Scientist: The target is the bacterial cell division protein ZapA: MSEDGNQIKITIFGQEYSVKAPADPTYIKKIAEYVDSKMREVQAGFSSTQSSNRIAILSAMNITDELFNARKKGDSEEIDVEEKITSLIELIDDSV

The starting binder is a nanobody: QVQLVESVGGLVQPGDSLRLSCAASGPTSLIRSMAWFRQVPGKEREFVSHIGRDGGPNYADSVEGRFTISRDSAKRTVYLQMNTLAPEDTAAYYCAAAARLFFSPGNPNGYDSWGQGTLVTVSS

Predicted complex (target, then binder):
Amino acid sequence: MSEDGNQIKITIFGQEYSVKAPADPTYIKKIAEYVDSKMREVQAGFSSTQSSNRIAILSAMNITDELFNARKKGDSEEIDVEEKITSLIELIDDSV
Amino acid sequence: QVQLVESVGGLVQPGDSLRLSCAASGPTSLIRSMAWFRQVPGKEREFVSHIGRDGGPNYADSVEGRFTISRDSAKRTVYLQMNTLAPEDTAAYYCAAAARLFFSPGNPNGYDSWGQGTLVTVSS
Repeated sequence: MSEDGNQIKITIFGQEYSVKAPADPTYIKKIAEYVDSKMREVQAGFSSTQSSNRIAILSAMNITDELFNARKKGDSEEIDVEEKITSLIELIDDSV
Repeated sequence: QVQLVESVGGLVQPGDSLRLSCAASGPTSLIRSMAWFRQVPGKEREFVSHIGRDGGPNYADSVEGRFTISRDSAKRTVYLQMNTLAPEDTAAYYCAAAARLFFSPGNPNGYDSWGQGTLVTVSS
């Protein structure tokens, strides 16, 4: 496989990049589209004009907050499932 | 999709107080902050107040000292206590919610969900 066969062209915030990744090109483009949308949200959501570097940093911070919040939600769902399993076990034991 | 429903507003006299509430439903765990905006017909939407899930309140200069924003995090409800109301406070009041943490609270474009609005009229 040539290195050219692994290159994927993406556009983020009006700039084109060629990236190499051992992953599905469709998935890499999905990541790029998500980053692009987050950068445009930052641009629209602040009162003053920001440099593209600052927009990228703020976008990464918002994505990281989203990630940490998703991990917290996952933990809560695991707790709820365990409570339901425990309740079912108690019901079965009572039926003996 | 977070849904926001404001309480019924009202008609009051100058100097009166009024409390608005806004209840959020749906995937409320995504909410990072909530805010109140207001709009007079023919004018742009104006920031009133903002409160973060883990942060303190912010106010527009025109309402600071008279209005208080608070929340009941258990029910995902935000309140706006409006004291010393004046005719200039007459407007449609909108509740808003943001799913992102970092943005300018006074910019309407930072908010992902909006209520339908509730009318507050202070007689002149």

Where do they meet?

Colleague: On a mostly helical stretch of ZapA, from about Glu41 to Lys72, with a loop at Phe46 and Ser47. The nanobody's CDR3 loop makes most of the contacts, helped by CDR1 and CDR2. Numbering is sequential along each chain, without an antibody scheme. All structures and outcomes here are computed rather than measured. Each variant is compared with the baseline, the best design so far.

Scientist: What happens with R32S, L101I and G110M together?

Colleague: Binder Arg32 in CDR1 forms a salt bridge with target Asp65. In CDR3, Leu101 rests against that aspartate and hydrogen-bonds through its backbone to target Asn62, while Gly110 grazes target Gly45. The variant is far inferior by the score and cannot be placed reliably. Losing the salt bridge may matter, but no change is isolated.

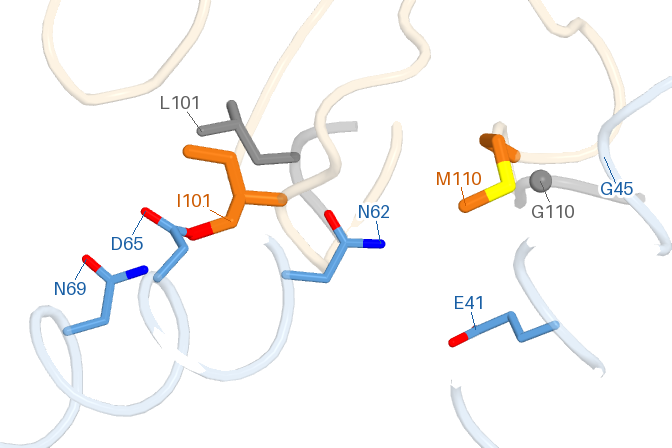
L101I and G110M near target Gly45, Asn62 and Asp65, with old side chains gray, new ones orange and target residues blue. Only one of the repeated predictions is pictured each time, with dashes for its possible hydrogen bonds; the description keeps to bonds found in a majority of the models.

Scientist: And D112R?

Colleague: Asp112 in CDR3 has no lasting contact with ZapA. By the score, this charge reversal is far inferior. No dependable pose emerges, and the contacts don't explain why.

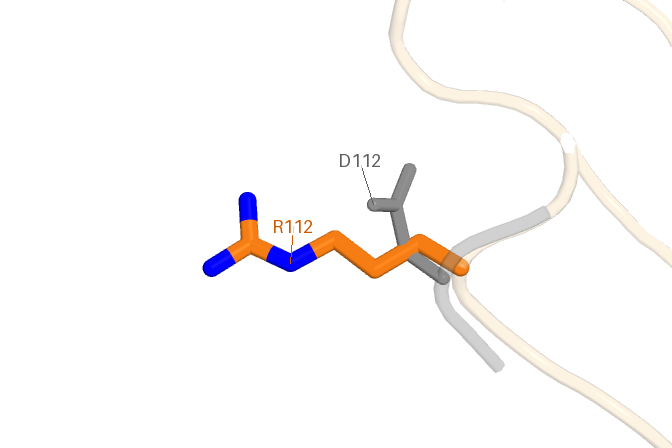
D112R, with no target residue near enough to draw.

Scientist: What about L30K, F102M and G110S?

Colleague: Leu30 in CDR1 brushes target Asn69, as binder Gly110 does target Gly45. Phe102 in CDR3 lies against target Met61 and Asn62, with a backbone hydrogen bond to the latter. This combination is far inferior by the score, and its placement is uncertain. Removing the aromatic ring is one possible cause.

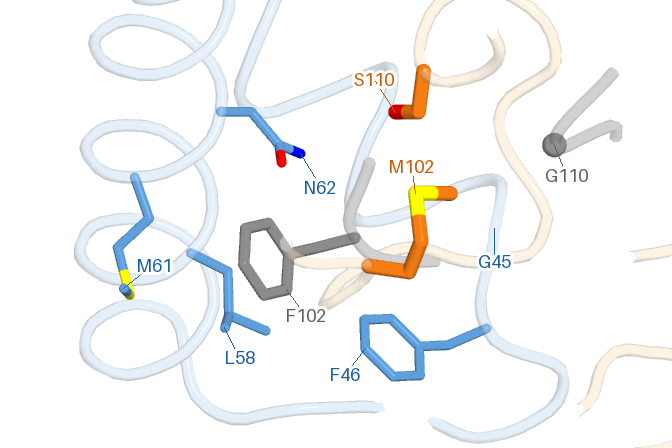
F102M and G110S near target Gly45, Met61 and Asn62.

Scientist: How does R100D fare?

Colleague: Arg100 in CDR3 leans on target Glu41 and hydrogen-bonds to its backbone. The variant is inferior by the score, without a trustworthy pose. Aspartate may be repelled by that negatively charged glutamate.

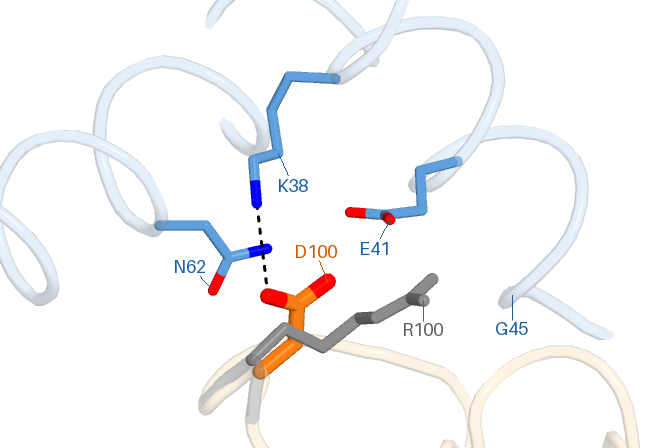
R100D near target Lys38, Glu41, Gly45 and Asn62.

Scientist: And L30S?

Colleague: Binder Leu30 only skims target Asn69. The variant is about level by the score. Serine keeps that faint contact, and binder Arg53 no longer sits near the similarly positive target Lys72. The leucine side chain seems to contribute little, and the baseline stays.

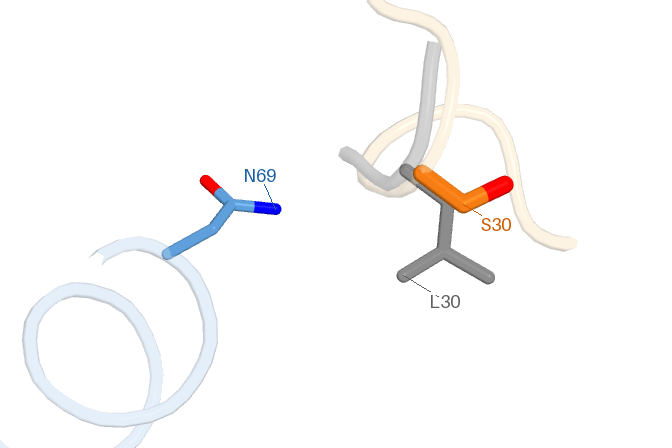
L30S beside target Asn69.

Scientist: What of R100L, N109G and D112R?

Colleague: In CDR3, Arg100 contacts target Glu41, Asn109 rests on target Ala44, and Asp112 has no steady partner on ZapA. The variant is far superior by the score and becomes the baseline.

Binder Leu100 fits against target Glu41, Val42 and Asn62, while Gly109 makes only light contact. Binder Arg112 forms a salt bridge with target Glu41, though near the target's positive Lys38. The binder's Phe103 and Asn107 gain packing against target Gly45 and Phe46, respectively. Hydrogen bonds from binder Ser29 to target Asn69 and binder Ser104 to target Ser47 disappear, as does the closeness of binder Arg53 to target Lys72.

Since D112R alone is far inferior, context matters. Perhaps removing binder Arg100 frees the target's glutamate for the new arginine, but no single change can take the credit.

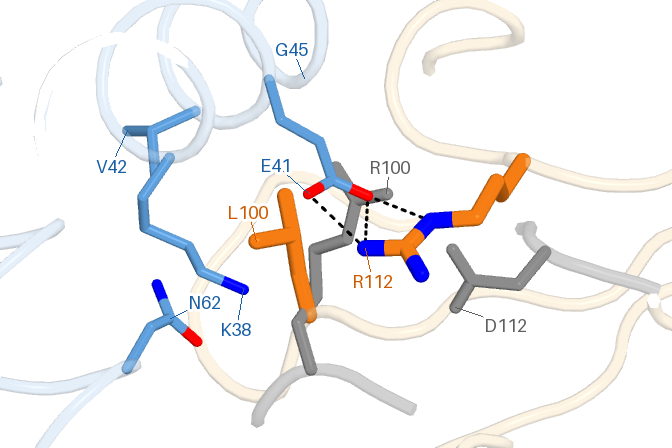
R100L and D112R near target Lys38, Glu41, Val42 and Asn62.

Scientist: What does F102L do?

Colleague: Binder Phe102 still sits against target Met61 and Asn62. Leucine is far inferior by the score, leaving no convincing placement. Being hydrophobic is apparently insufficient, and the broad, flat ring may fit this surface better than a branched chain.

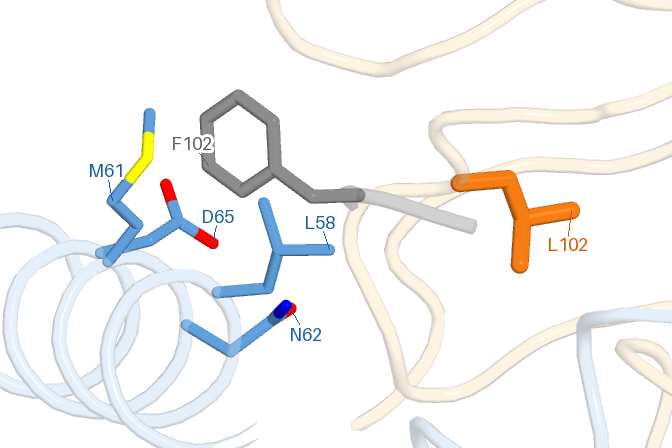
F102L near target Leu58, Met61, Asn62 and Asp65.

Scientist: And S104E?

Colleague: Ser104 in CDR3 makes a backbone-to-backbone hydrogen bond with target Gly45 and touches target Phe46. This change is superior by the score and is carried forward. Glutamate keeps those contacts and adds hydrogen bonds to target Ser47, including its backbone. Binder Arg32 also settles against target Asp65. The longer side chain probably brings hydrogen-bond acceptors within reach of the target's loop.

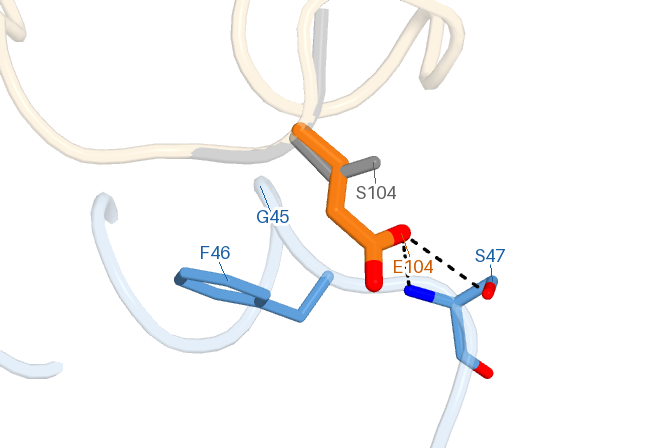
S104E beside target Gly45, Phe46 and Ser47.

Scientist: How about N107V?

Colleague: Asn107 in CDR3 lies against target Gly45 and Phe46, hydrogen-bonding to the latter's backbone. By the score, valine is superior, so it joins the baseline. It gives up that bond but extends its packing to target Ser47. A compact nonpolar fit seems worth more here than the polar link.

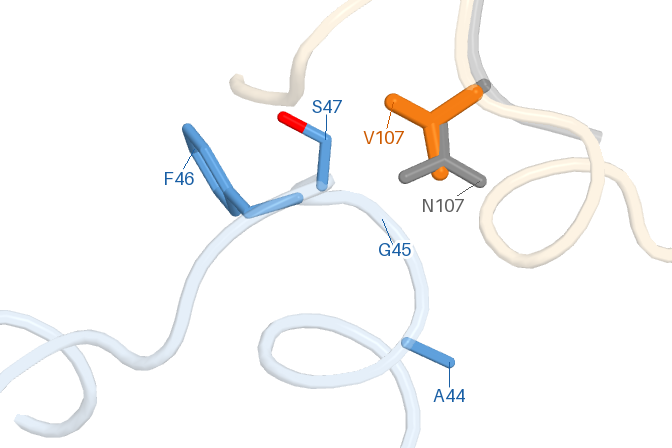
N107V beside target Ala44, Gly45, Phe46 and Ser47.

Scientist: What happens with L100W?

Colleague: Binder Leu100 nestles against target Glu41, Val42 and Asn62. The variant is far inferior by the score. Tryptophan retains target Glu41 and Asn62 but loses Val42, suggesting that its rigid bulk cannot settle onto that hydrophobic spot.

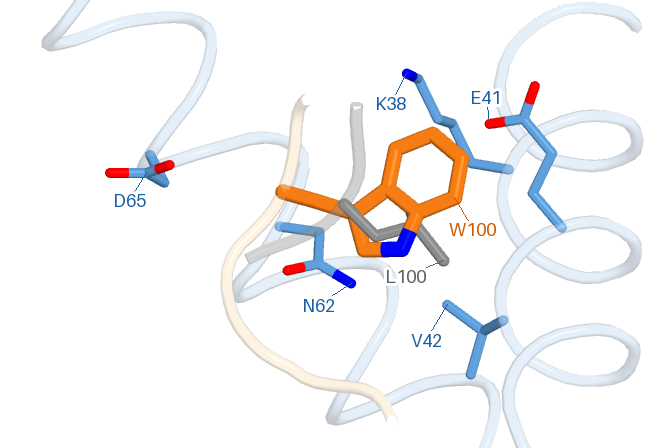
L100W near target Glu41, Val42 and Asn62.

Scientist: And V107T?

Colleague: Binder Val107 covers target Gly45, Phe46 and Ser47. The two designs are roughly equal by the score, and valine stays. Threonine keeps target Gly45 and Phe46 but loses Ser47. Its similar branched shape may matter more than its added polarity.

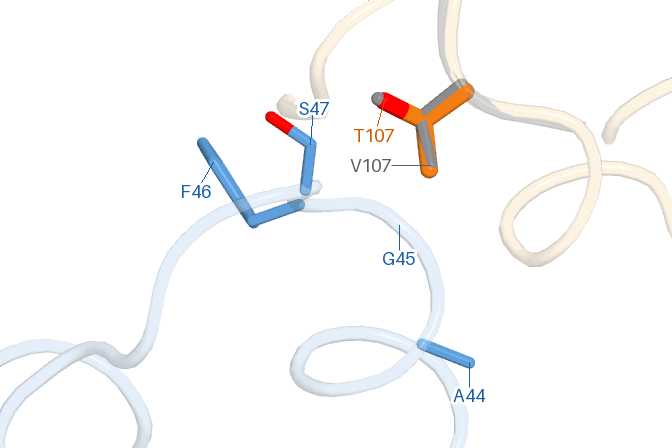
V107T beside target Gly45, Phe46 and Ser47.

Scientist: What about S29T, A99H and E104Y?

Colleague: Binder Ser29 grazes target Asn69 and Lys73, and Ala99 in CDR3 brushes target Glu41. Binder Glu104 engages target Gly45, Phe46 and Ser47. Together the changes are inferior by the score. Binder Thr29 and His99 make no persistent contact with ZapA, while Tyr104 keeps target Gly45 and Phe46 but loses the bonds to Ser47. That loss is a plausible cause, though it isn't isolated.

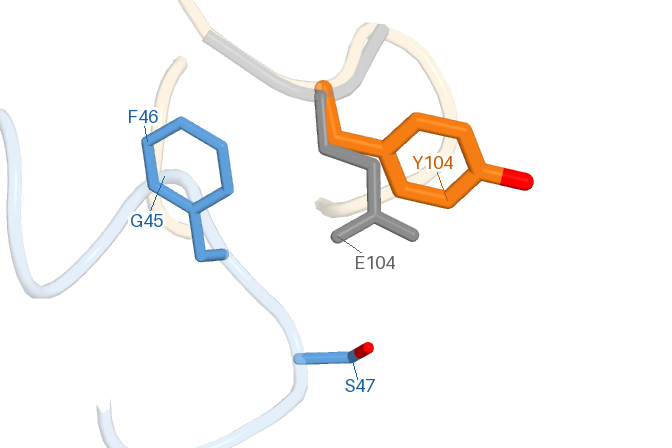
E104Y beside target Gly45, Phe46 and Ser47.

Scientist: How does G110Q fare?

Colleague: Binder Gly110 lightly touches target Ala44 and Gly45. Glutamine is far inferior by the score, and the complex has no reliable arrangement. There may be no room for a side chain, or CDR3 may need a backbone bend that glycine adopts easily.

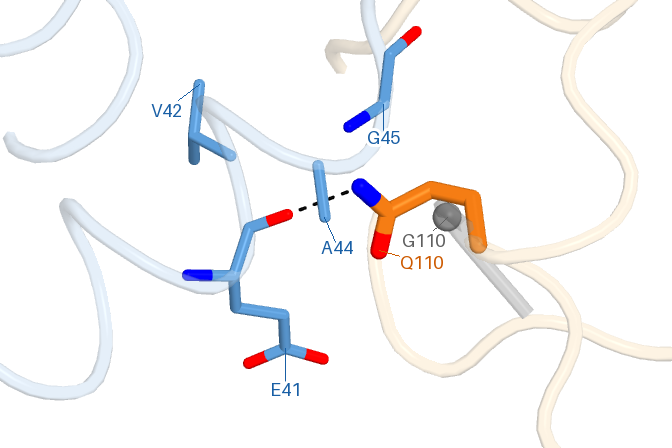
G110Q near target Glu41, Val42, Ala44 and Gly45.

Scientist: And F103Y, G110V and R112F?

Colleague: Binder Phe103 rests on target Gly45, binder Gly110 skims target Ala44 and Gly45, and binder Arg112 pairs with target Glu41. By the score this variant is far inferior, with no credible placement. Losing either the glycine or the salt bridge could explain it, and the tyrosine's effect is unknown.

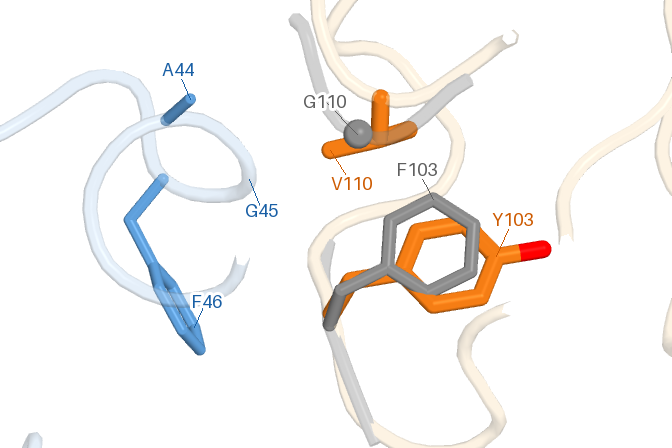
F103Y and G110V near target Ala44, Gly45 and Phe46.

Scientist: What does F102Y do?

Colleague: Binder Phe102 contacts target Met61 and Asn62, its backbone bonding to the latter. Tyrosine is inferior by the score. Its ring meets target Phe46 and Leu58 instead. Target Asn62 loses binder Leu100 but gains packing from binder Leu101 and a backbone hydrogen bond from binder Ala99. Binder Gly110 bonds backbone to backbone with target Ala44. The added hydroxyl may push the loop into a less favorable fit.

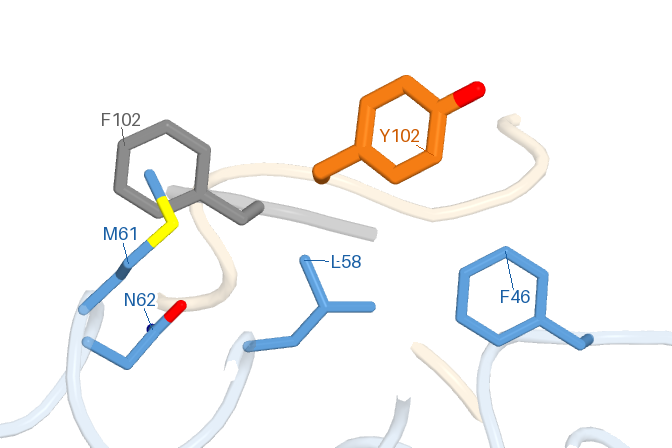
F102Y near target Phe46, Leu58, Met61 and Asn62.

Scientist: What about F102I, G109D and R112G?

Colleague: Binder Phe102 lies on target Met61 and Asn62, binder Gly109 brushes target Glu41, Ala44 and Gly45, and binder Arg112 bridges to that same glutamate. The result is far inferior by the score, and its pose is unresolved. Losing the ring, losing the salt bridge and adding negative charge near target Glu41 could each contribute.

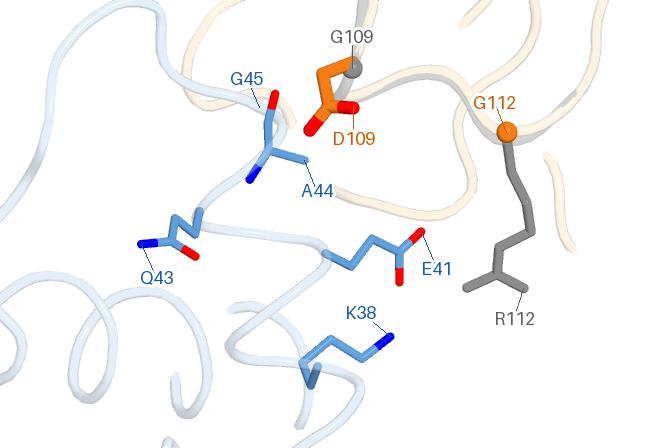
R112G and G109D, with the variant overlaid on the baseline's pose, near target Lys38, Glu41 and Ala44.

Scientist: Which design is best overall?

Colleague: The one carrying R100L, S104E, N107V, N109G and D112R. It is far superior to the start by the score, and its interface is predicted with confidence.

Its sequence is: QVQLVESVGGLVQPGDSLRLSCAASGPTSLIRSMAWFRQVPGKEREFVSHIGRDGGPNYADSVEGRFTISRDSAKRTVYLQMNTLAPEDTAAYYCAAAALLFFEPGVPGGYRSWGQGTLVTVSS

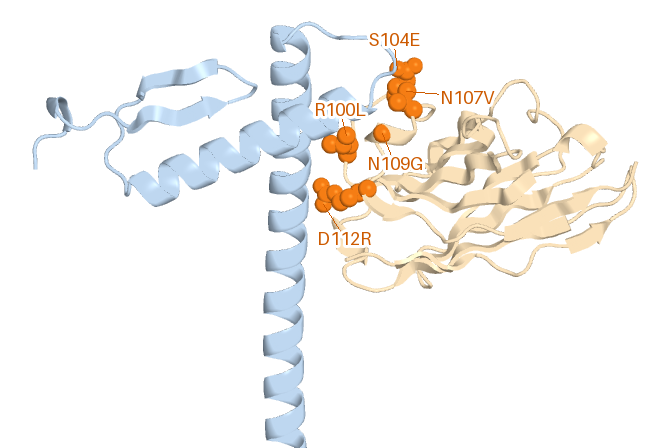
The final complex, with ZapA pale blue, the nanobody pale orange and side chains that differ from the start as orange spheres.

Scientist: So what does ZapA want from a binder?

Colleague: The predictions favor a closely fitting CDR3. On the target's helices, they prefer binder Phe102 against Met61 and Asn62, and binder Leu100 against Glu41, Val42 and Asn62. The backbones of binder Leu101 and Phe102 hydrogen-bond to target Asn62.

Around target Gly45, Phe46 and Ser47, where binder Phe103 also rests, they favor glutamate at binder position 104 for hydrogen bonding and a small branched residue, valine or threonine, at 107. Salt bridges join binder Arg32 to target Asp65 and binder Arg112 to target Glu41, though Arg112 is favored only in the company of binder Leu100 and Gly109.

On the binder, the predictions argue against aspartate or tryptophan at 100, against replacing Phe102 even with leucine or tyrosine, and against giving Gly110 a side chain, however faint its contacts look.